A methionine at the very start of the target chain offers a flexible, oily side chain for a binder to lean on. The target is a phosphoglycerate mutase from the Patescibacteria group, and the rest of the site spans a glutamate-rich helix and nearby loops. All structures and binding outcomes here come from computation, and none from experiment.

Target sequence: MKKDLNCVMYIARHGETDWNMKKLLMGGGSDIPLNQNGEQQAKELSEHLDDIHFDAIFSSSLERATKTAEYVALKRKLAVKTTEALKERRFGPYEGKHYSVLNNELKDTLEKFDELPDEEKFSFKLHDGIESDEELEARVITYLREVSVAYQGKTVLILCHGAIMRFLLWKFGMGTYKQLDYDVVEIHNTAYIKVRSDGVDFFVDDVYRIEGLPEWRSLKSSKHVVV

Starting binder, an 88-residue minibinder: DKKDEIANKVKEALIDVLEKKLEKEDDEEIKDFFKRLIARLKAMKSGKPSRSEFLLAKFIVLMVFRYFPDDIDPEFLKEIMEEVEEVR

Modelled complex:
Amino acid sequence: MKKDLNCVMYIARHGETDWNMKKLLMGGGSDIPLNQNGEQQAKELSEHLDDIHFDAIFSSSLERATKTAEYVALKRKLAVKTTEALKERRFGPYEGKHYSVLNNELKDTLEKFDELPDEEKFSFKLHDGIESDEELEARVITYLREVSVAYQGKTVLILCHGAIMRFLLWKFGMGTYKQLDYDVVEIHNTAYIKVRSDGVDFFVDDVYRIEGLPEWRSLKSSKHVVV
Amino acid sequence: DKKDEIANKVKEALIDVLEKKLEKEDDEEIKDFFKRLIARLKAMKSGKPSRSEFLLAKFIVLMVFRYFPDDIDPEFLKEIMEEVEEVR
């Protein structure tokens, strides 16, 4: 067993798309490219990360994520390794529609969801076409664990999506579902979560461009993946 | 119920391997890692594991195969790998 068990992971959200600007739901079934501002954001993310050596770069297979990752990879002569496992949450028939359509049509279901204890929220499906957090865990956490073992003692960048990152904040113990809800926590385009993981536990060391999180101490705080 | 029985056998075998490694390990960080793995396995409910517990157990199986292949009965390894593949 190697003595340095941890992989350091920068888990980041893609840059802006026109659907972000228009408040249209994207999802795992929607392959929308970065807009001009999103490309600039990706360049700025690359500059922000200049002092960090990455041993590998991984990305959701969706274009908005791969393109963001490519801006970071360009200066480093690294390939972007893509996976379907990091795709955004599927939103089914609500993809391409304004957020208000989902909120209006599923109002009663959302109210029921809000009343559930967190353990029940984890597996609850708002709609047959919308992935639960349990379904996200099955693909995303499994992939992150595989990366953590393959890159022990290394540092990697992982490009994904907003709903994936909100799930990860909850899974990594950064708050309750209520504390991490969309009206409390804002995950900006090109935000990231910096974690260390040995594949069993995930410890959050820092966040970037994520606002509204409950009190936590980046230098003293360690959060875990809990089964 | 056959899946539940196999999951329990896998859990017990993994704990046994990890406890033996823990007894021989001198590095405090590696000992802590083994202790955390063992604690996670012991916390899993007997019988039917949750999906999250199953995913963690599957990962621990793969990790043990990667780092300690000589400490596991080869016949048991083959049986586990067939069941893990089928559950995907």

The binder's second helix lies against target M1, L5 and D198 to D201, while its third runs along the target helix from E134 to V149. Each trial mutates the baseline, meaning the best binder so far, and is compared with it.

## Trial 1: positions 52 and 63

Binder S52 hydrogen-bonds to target E137 and touches V227, while binder M63 has no steady contact. What does S52→I + M63→I do?

Result: The design is predicted to bind better and becomes the baseline. I52 rests against target E134, E137 and A138, and I63 reaches V149. Added nonpolar contact probably outweighs the lost hydrogen bond, though neither mutation is tested alone.

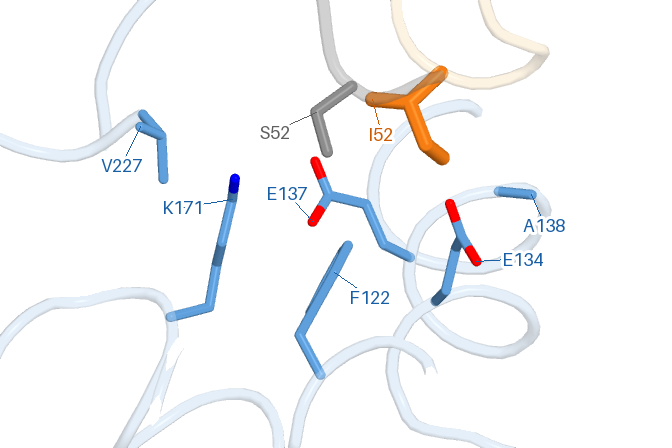
S52→I, with the old side chain in gray, the new one in orange and target residues, including E134, E137 and A138, in blue. Dashes in these pictures mark polar contacts in a single prediction; the text goes by what most predictions agree on, which may be fewer bonds.

## Trial 2: positions 33, 40, 52 and 55

Binder F33 touches target M1, L5, D198 and V200, and R40 forms a salt bridge with D201. Binder I52 and L55 share target A138. How does F33→L + R40→E + I52→L + L55→I fare?

Result: A large predicted loss, with no reliable placement of the binder. Facing target D201 with another acid may contribute, but the mutations cannot be separated.

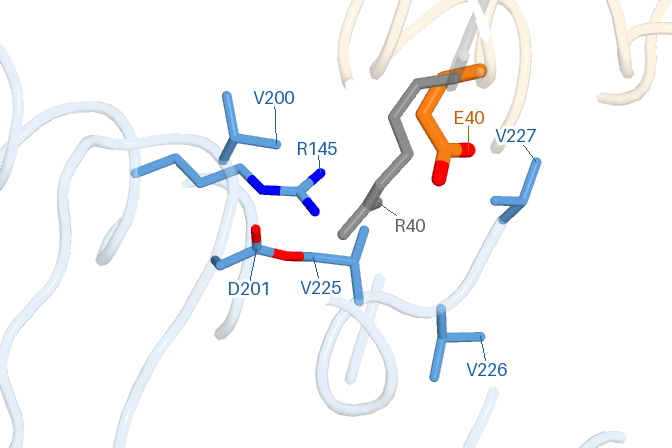
R40→E near target R145, V200 and D201.

## Trial 3: positions 29, 37, 52 and 68

Binder E29 grazes target K3, L37 touches V200, I52 sits by A138, and F68 has no steady partner. What follows from E29→A + L37→E + I52→S + F68→Y?

Result: The design is far less likely to bind, by the model, and the complex is uncertain. Possible causes include placing a charge beside oily target V200 and giving up the isoleucine's contacts.

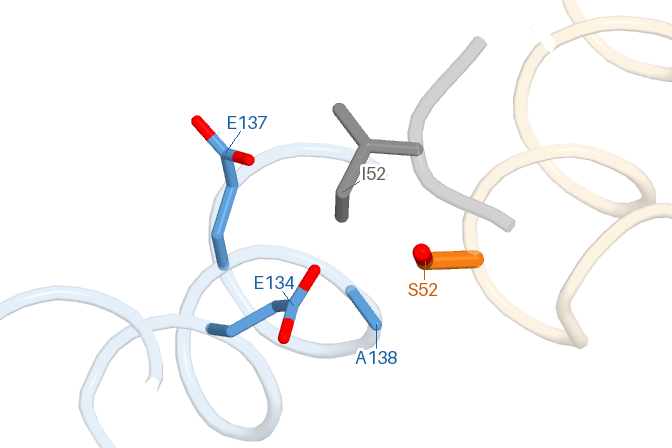
I52→S near target E134, E137 and A138.

## Trial 4: positions 56 and 63

Binder L56 only brushes target R145, and I63 rests on V149. How does L56→R + I63→M change things?

Result: Predicted affinity decreases. R56 forms a salt bridge with target E137 and a hydrogen bond to the V227 backbone, but approaches the positive K171. M63 touches target V149, G199 and V200. Repulsion, or the cost of ordering flexible side chains, may outweigh these additions.

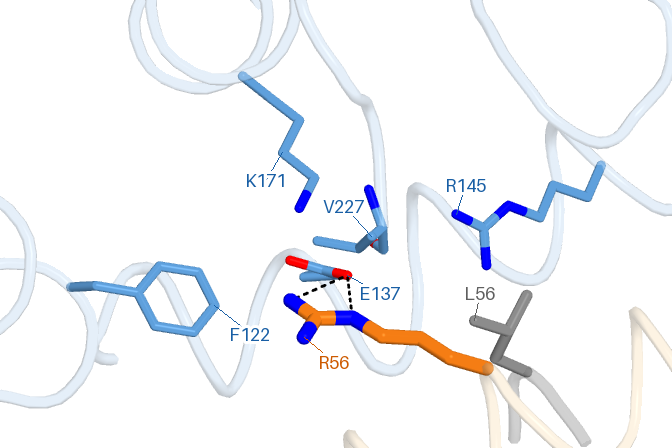
L56→R among target E137, R145, K171 and V227.

## Trial 5: position 52

Binder I52 lies against target E134, E137 and A138. What happens when I52→V trims away one carbon?

Result: Predicted binding is about the same, so I52 stays. V52 keeps only target E137, which suggests that a smaller branched side chain is enough here.

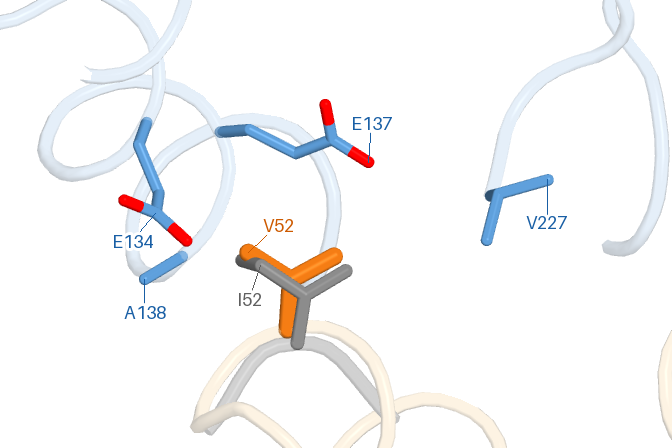
I52→V beside target E134, E137 and A138.

## Trial 6: positions 30, 59, 66 and 67

Binder I30 and Y67 touch target M1, and Y67 also hydrogen-bonds to Q152. Binder F59 covers target R145, V149 and G199, and R66 leans on V149. What comes of I30→V + F59→A + R66→G + Y67→E?

Result: The design is predicted to bind far worse, with no dependable docking position. Every replacement is smaller, so much contact surface probably disappears, and glycine may also loosen the helix.

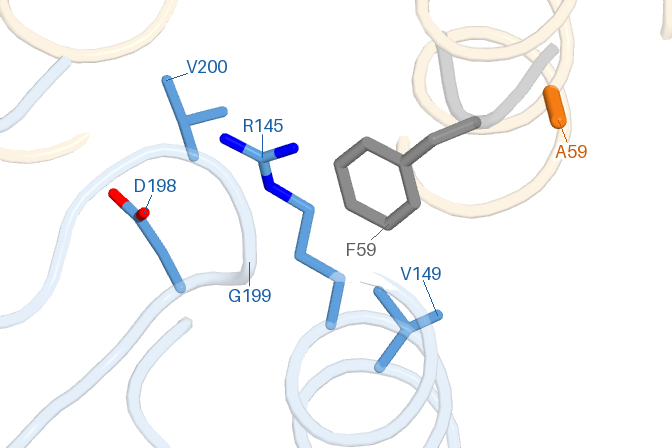
F59→A near target R145, V149 and G199, with the variant laid onto the earlier design's pose.

## Trial 7: position 40

Binder R40 pairs with target D201 and contacts V200, but sits near the like-charged R145. What is the effect of R40→Y?

Result: Predicted affinity holds roughly steady, and R40 stays. Y40 hydrogen-bonds to target D201 and touches V200 and V225, which apparently substitutes for the salt bridge.

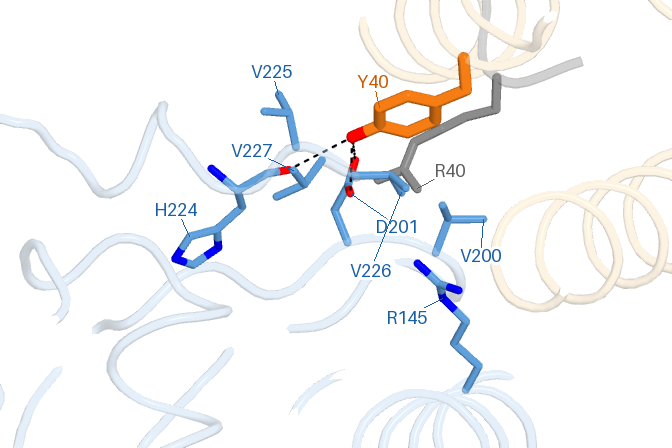
R40→Y near target V200, D201 and V225.

## Trial 8: position 55

Binder L55 rests on the small, nonpolar target A138. How does the polar replacement L55→N compare?

Result: The mutation is expected to hurt. N55 hydrogen-bonds to target T142 and the A138 backbone. An amide must shed water to make such bonds, so they may not repay the loss of leucine's oily contact.

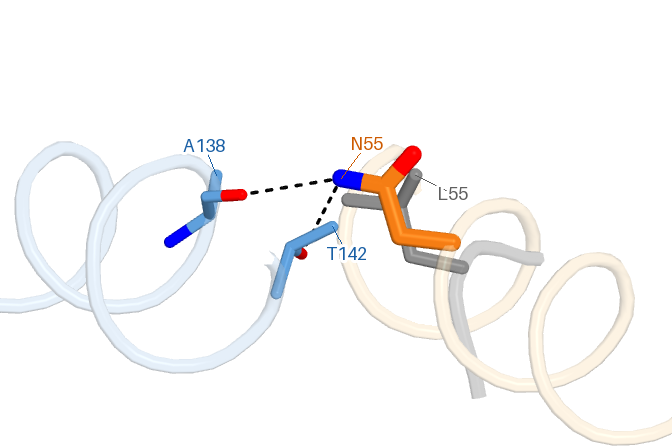
L55→N beside target A138 and T142.

## Trial 9: position 40 again

Besides its salt bridge to target D201, binder R40 hydrogen-bonds to the V200 backbone. What does R40→K do?

Result: There is essentially no predicted change, and the baseline stands. K40 keeps the salt bridge and still touches target V200, so the backbone hydrogen bond seems dispensable.

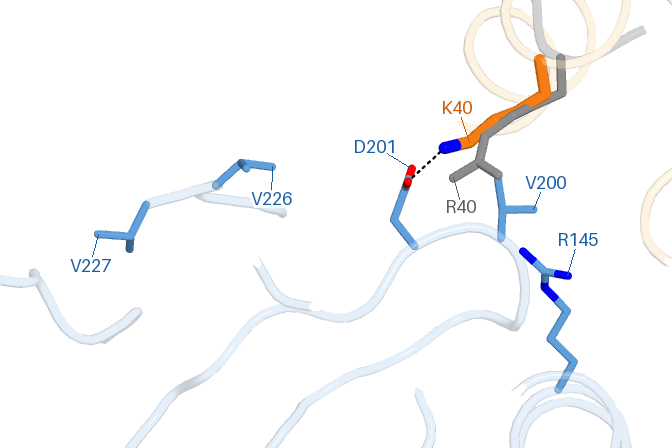
R40→K near target V200 and D201.

## Trial 10: position 58

Binder K58, on the third helix, makes no steady contact with the target. Does K58→Y make a difference?

Result: A large predicted gain, and this design becomes the baseline. Y58 lies against target T142 and E146 and hydrogen-bonds to E146. A rigid ring with a polar tip probably suits this partly polar patch, and it adds contact where there was little to lose.

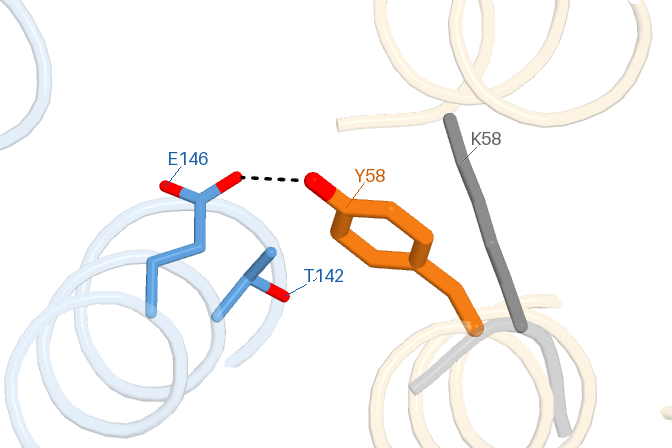
K58→Y beside target T142 and E146.

## Trial 11: positions 33 and 40

Binder F33 touches target M1, L5, D198 and V200, while R40 now engages D201 and V226. Where does F33→Y + R40→F lead?

Result: The design is less likely to bind, by the model. Y33 hydrogen-bonds to the backbone of target D198 but leaves M1, and F40 finds no steady partner. Unlike tyrosine or lysine, phenylalanine cannot bond to target D201, a plausible but unisolated cause.

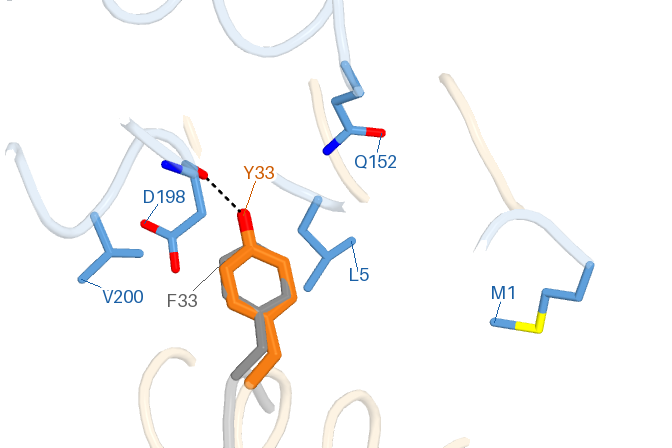
F33→Y among target M1, L5, D198 and V200.

## Trial 12: positions 56 and 88

Binder L56 touches target V227. The binder's last residue, R88, lies against target T142 and forms a salt bridge with E146. What about L56→A + R88→F?

Result: Predicted affinity decreases sharply, and the binder's position becomes uncertain. Removing the charged partner of target E146, shrinking the leucine, or both could be responsible.

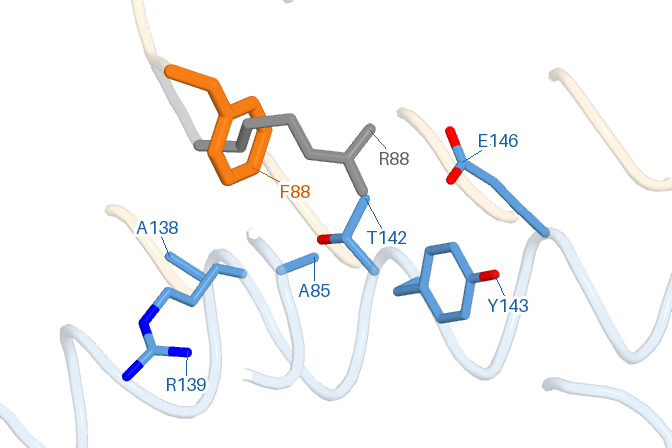
R88→F near target T142 and E146, with the variant laid onto the earlier design's pose.

## Trial 13: position 62

Binder L62 rests against target V149. Does L62→I, which only moves the side chain's branch point, matter?

Result: It is expected to hurt a great deal. I62 scarcely reaches target V149, binder Y58 loses T142, and binder F33 loses V200. Leucine's exact shape seems to help seat the surrounding interface.

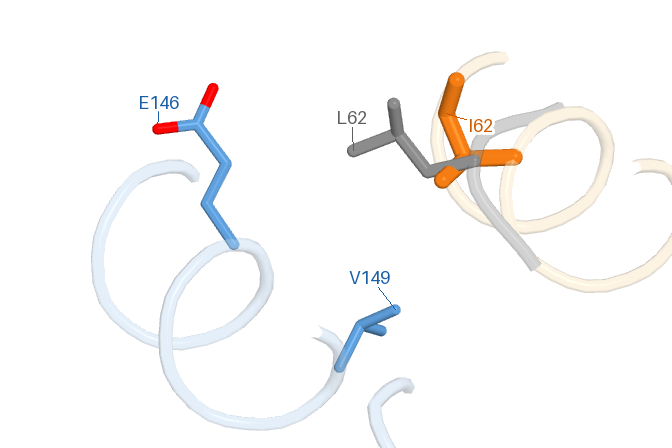
L62→I beside target E146 and V149.

## Trial 14: positions 37 and 59

Binder L37 now only grazes target V200, while F59 spans R145, V149, G199 and V200. How does L37→Y + F59→H turn out?

Result: The pair is predicted to bind far worse. Y37 hydrogen-bonds to target D198, and H59 shifts to T142, R145 and E146, while binder F33 loses target V200. Polar histidine may suit this spot poorly, or the bulkier Y37 may crowd its neighbors.

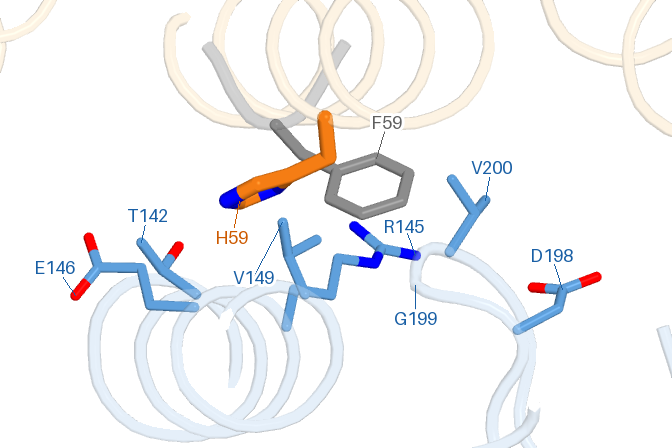
F59→H among target T142, R145, E146 and V149.

## Trial 15: positions 30, 33, 40 and 67

Binder I30, F33 and Y67 all touch target M1. Binder Y67 also hydrogen-bonds to target Q152, and R40 pairs with D201. What does I30→L + F33→I + R40→F + Y67→K bring?

Result: A large predicted loss, without a trustworthy complex. The rings around target M1 and the partner of D201 vanish together, so no single mutation can be blamed.

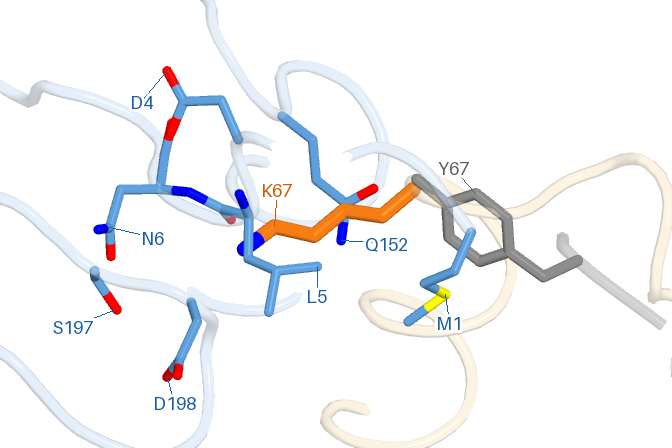
Y67→K near target M1 and Q152, with the variant laid onto the earlier design's pose.

## Trial 16: positions 33, 40, 58 and 66

Binder F33 covers target M1 and L5, R40 pairs with D201, Y58 hydrogen-bonds to E146, and R66 bonds to the V149 backbone. How does F33→I + R40→W + Y58→F + R66→P perform?

Result: By the model, binding is much less likely, and no convincing arrangement emerges. Proline may disrupt the third helix, and F58 lacks the hydroxyl that reached target E146.

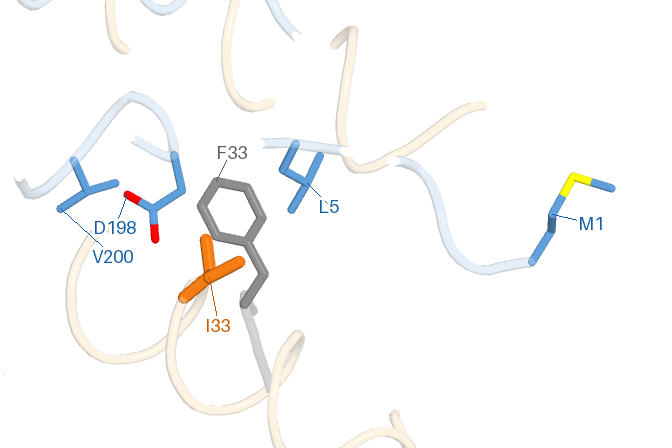
F33→I near target M1, L5, D198 and V200.

## Trial 17: positions 62 and 63

Binder L62 and I63 both lean on target V149. What happens with L62→F + I63→L, which keeps both nonpolar?

Result: Predicted affinity decreases steeply. Both new residues still touch target V149, but binder Y58 loses T142 and its hydrogen bond to E146. As in trial 13, reshaping this region appears to unsettle the tyrosine.

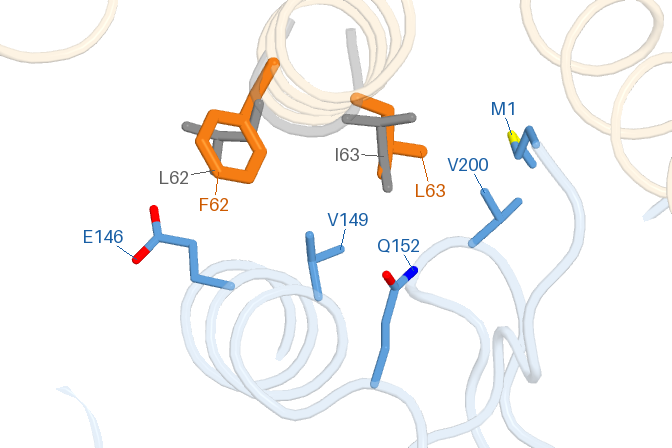
L62→F + I63→L around target E146 and V149.

## Trial 18: positions 29, 33, 59 and 82

Binder E29 skims target K3 and L5, and E82 has no steady contact. Binder F33 sits by target M1 and D198, and F59 by R145 and V149. What is the outcome of E29→Q + F33→Y + F59→I + E82→K?

Result: The design is predicted to bind better, and these mutations are kept. Y33 hydrogen-bonds to the target D198 backbone, this time retaining M1. I59 touches target R145 and E146, while binder L56 gains V200 and I63 gains G199. Q29 and K82 add no contacts. The smaller I59 may let its neighbors settle closer, but the credit cannot be divided.

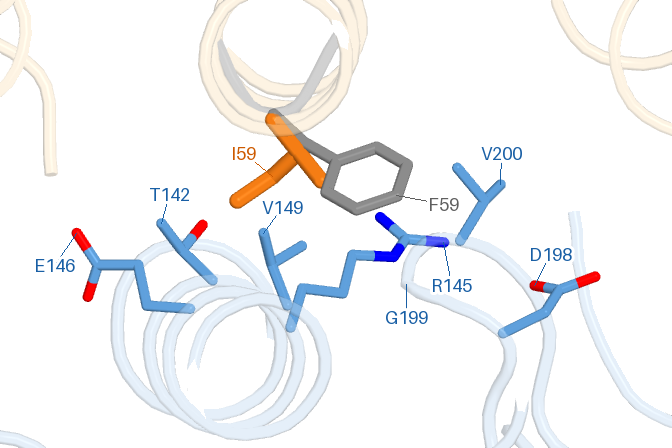
F59→I among target R145, E146, V149 and V200.

## The final design

The best design overall comes from trial 18 and carries E29→Q + F33→Y + S52→I + K58→Y + F59→I + M63→I + E82→K. It is predicted to bind far better than the starting binder, with a confidently modelled interface.

Final sequence: DKKDEIANKVKEALIDVLEKKLEKEDDEQIKDYFKRLIARLKAMKSGKPSRIEFLLAYIIVLIVFRYFPDDIDPEFLKEIMKEVEEVR

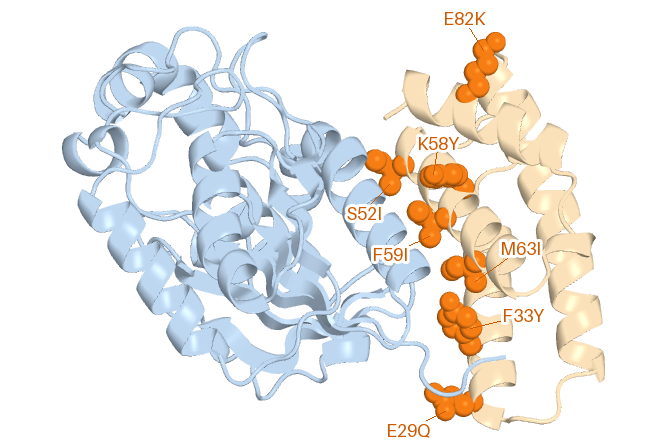
The whole final complex, with the target in pale blue, the binder in pale orange and side chains that differ from the start as orange spheres.

## What this target wants

Along the target helix, the predictions favor tyrosine at binder position 58, against T142 and E146, with R88 kept nearby. Around target A138, they favor isoleucine or valine at binder 52 and leucine at 55. They also favor nonpolar residues at binder 56, 59 and 63, and specifically leucine at 62, even though its direct contact is not steady in the final model.

Around target M1, the favored designs keep I30 and aromatic rings at binder 33 and 67, though the evidence comes from combined mutations. Opposite target D201, arginine, lysine and tyrosine at binder 40 do about equally well in the model, and all can donate a hydrogen bond.

The predictions argue against reshaping binder position 62, trading the oily contact at 55 for hydrogen bonds, and removing several established contacts at once.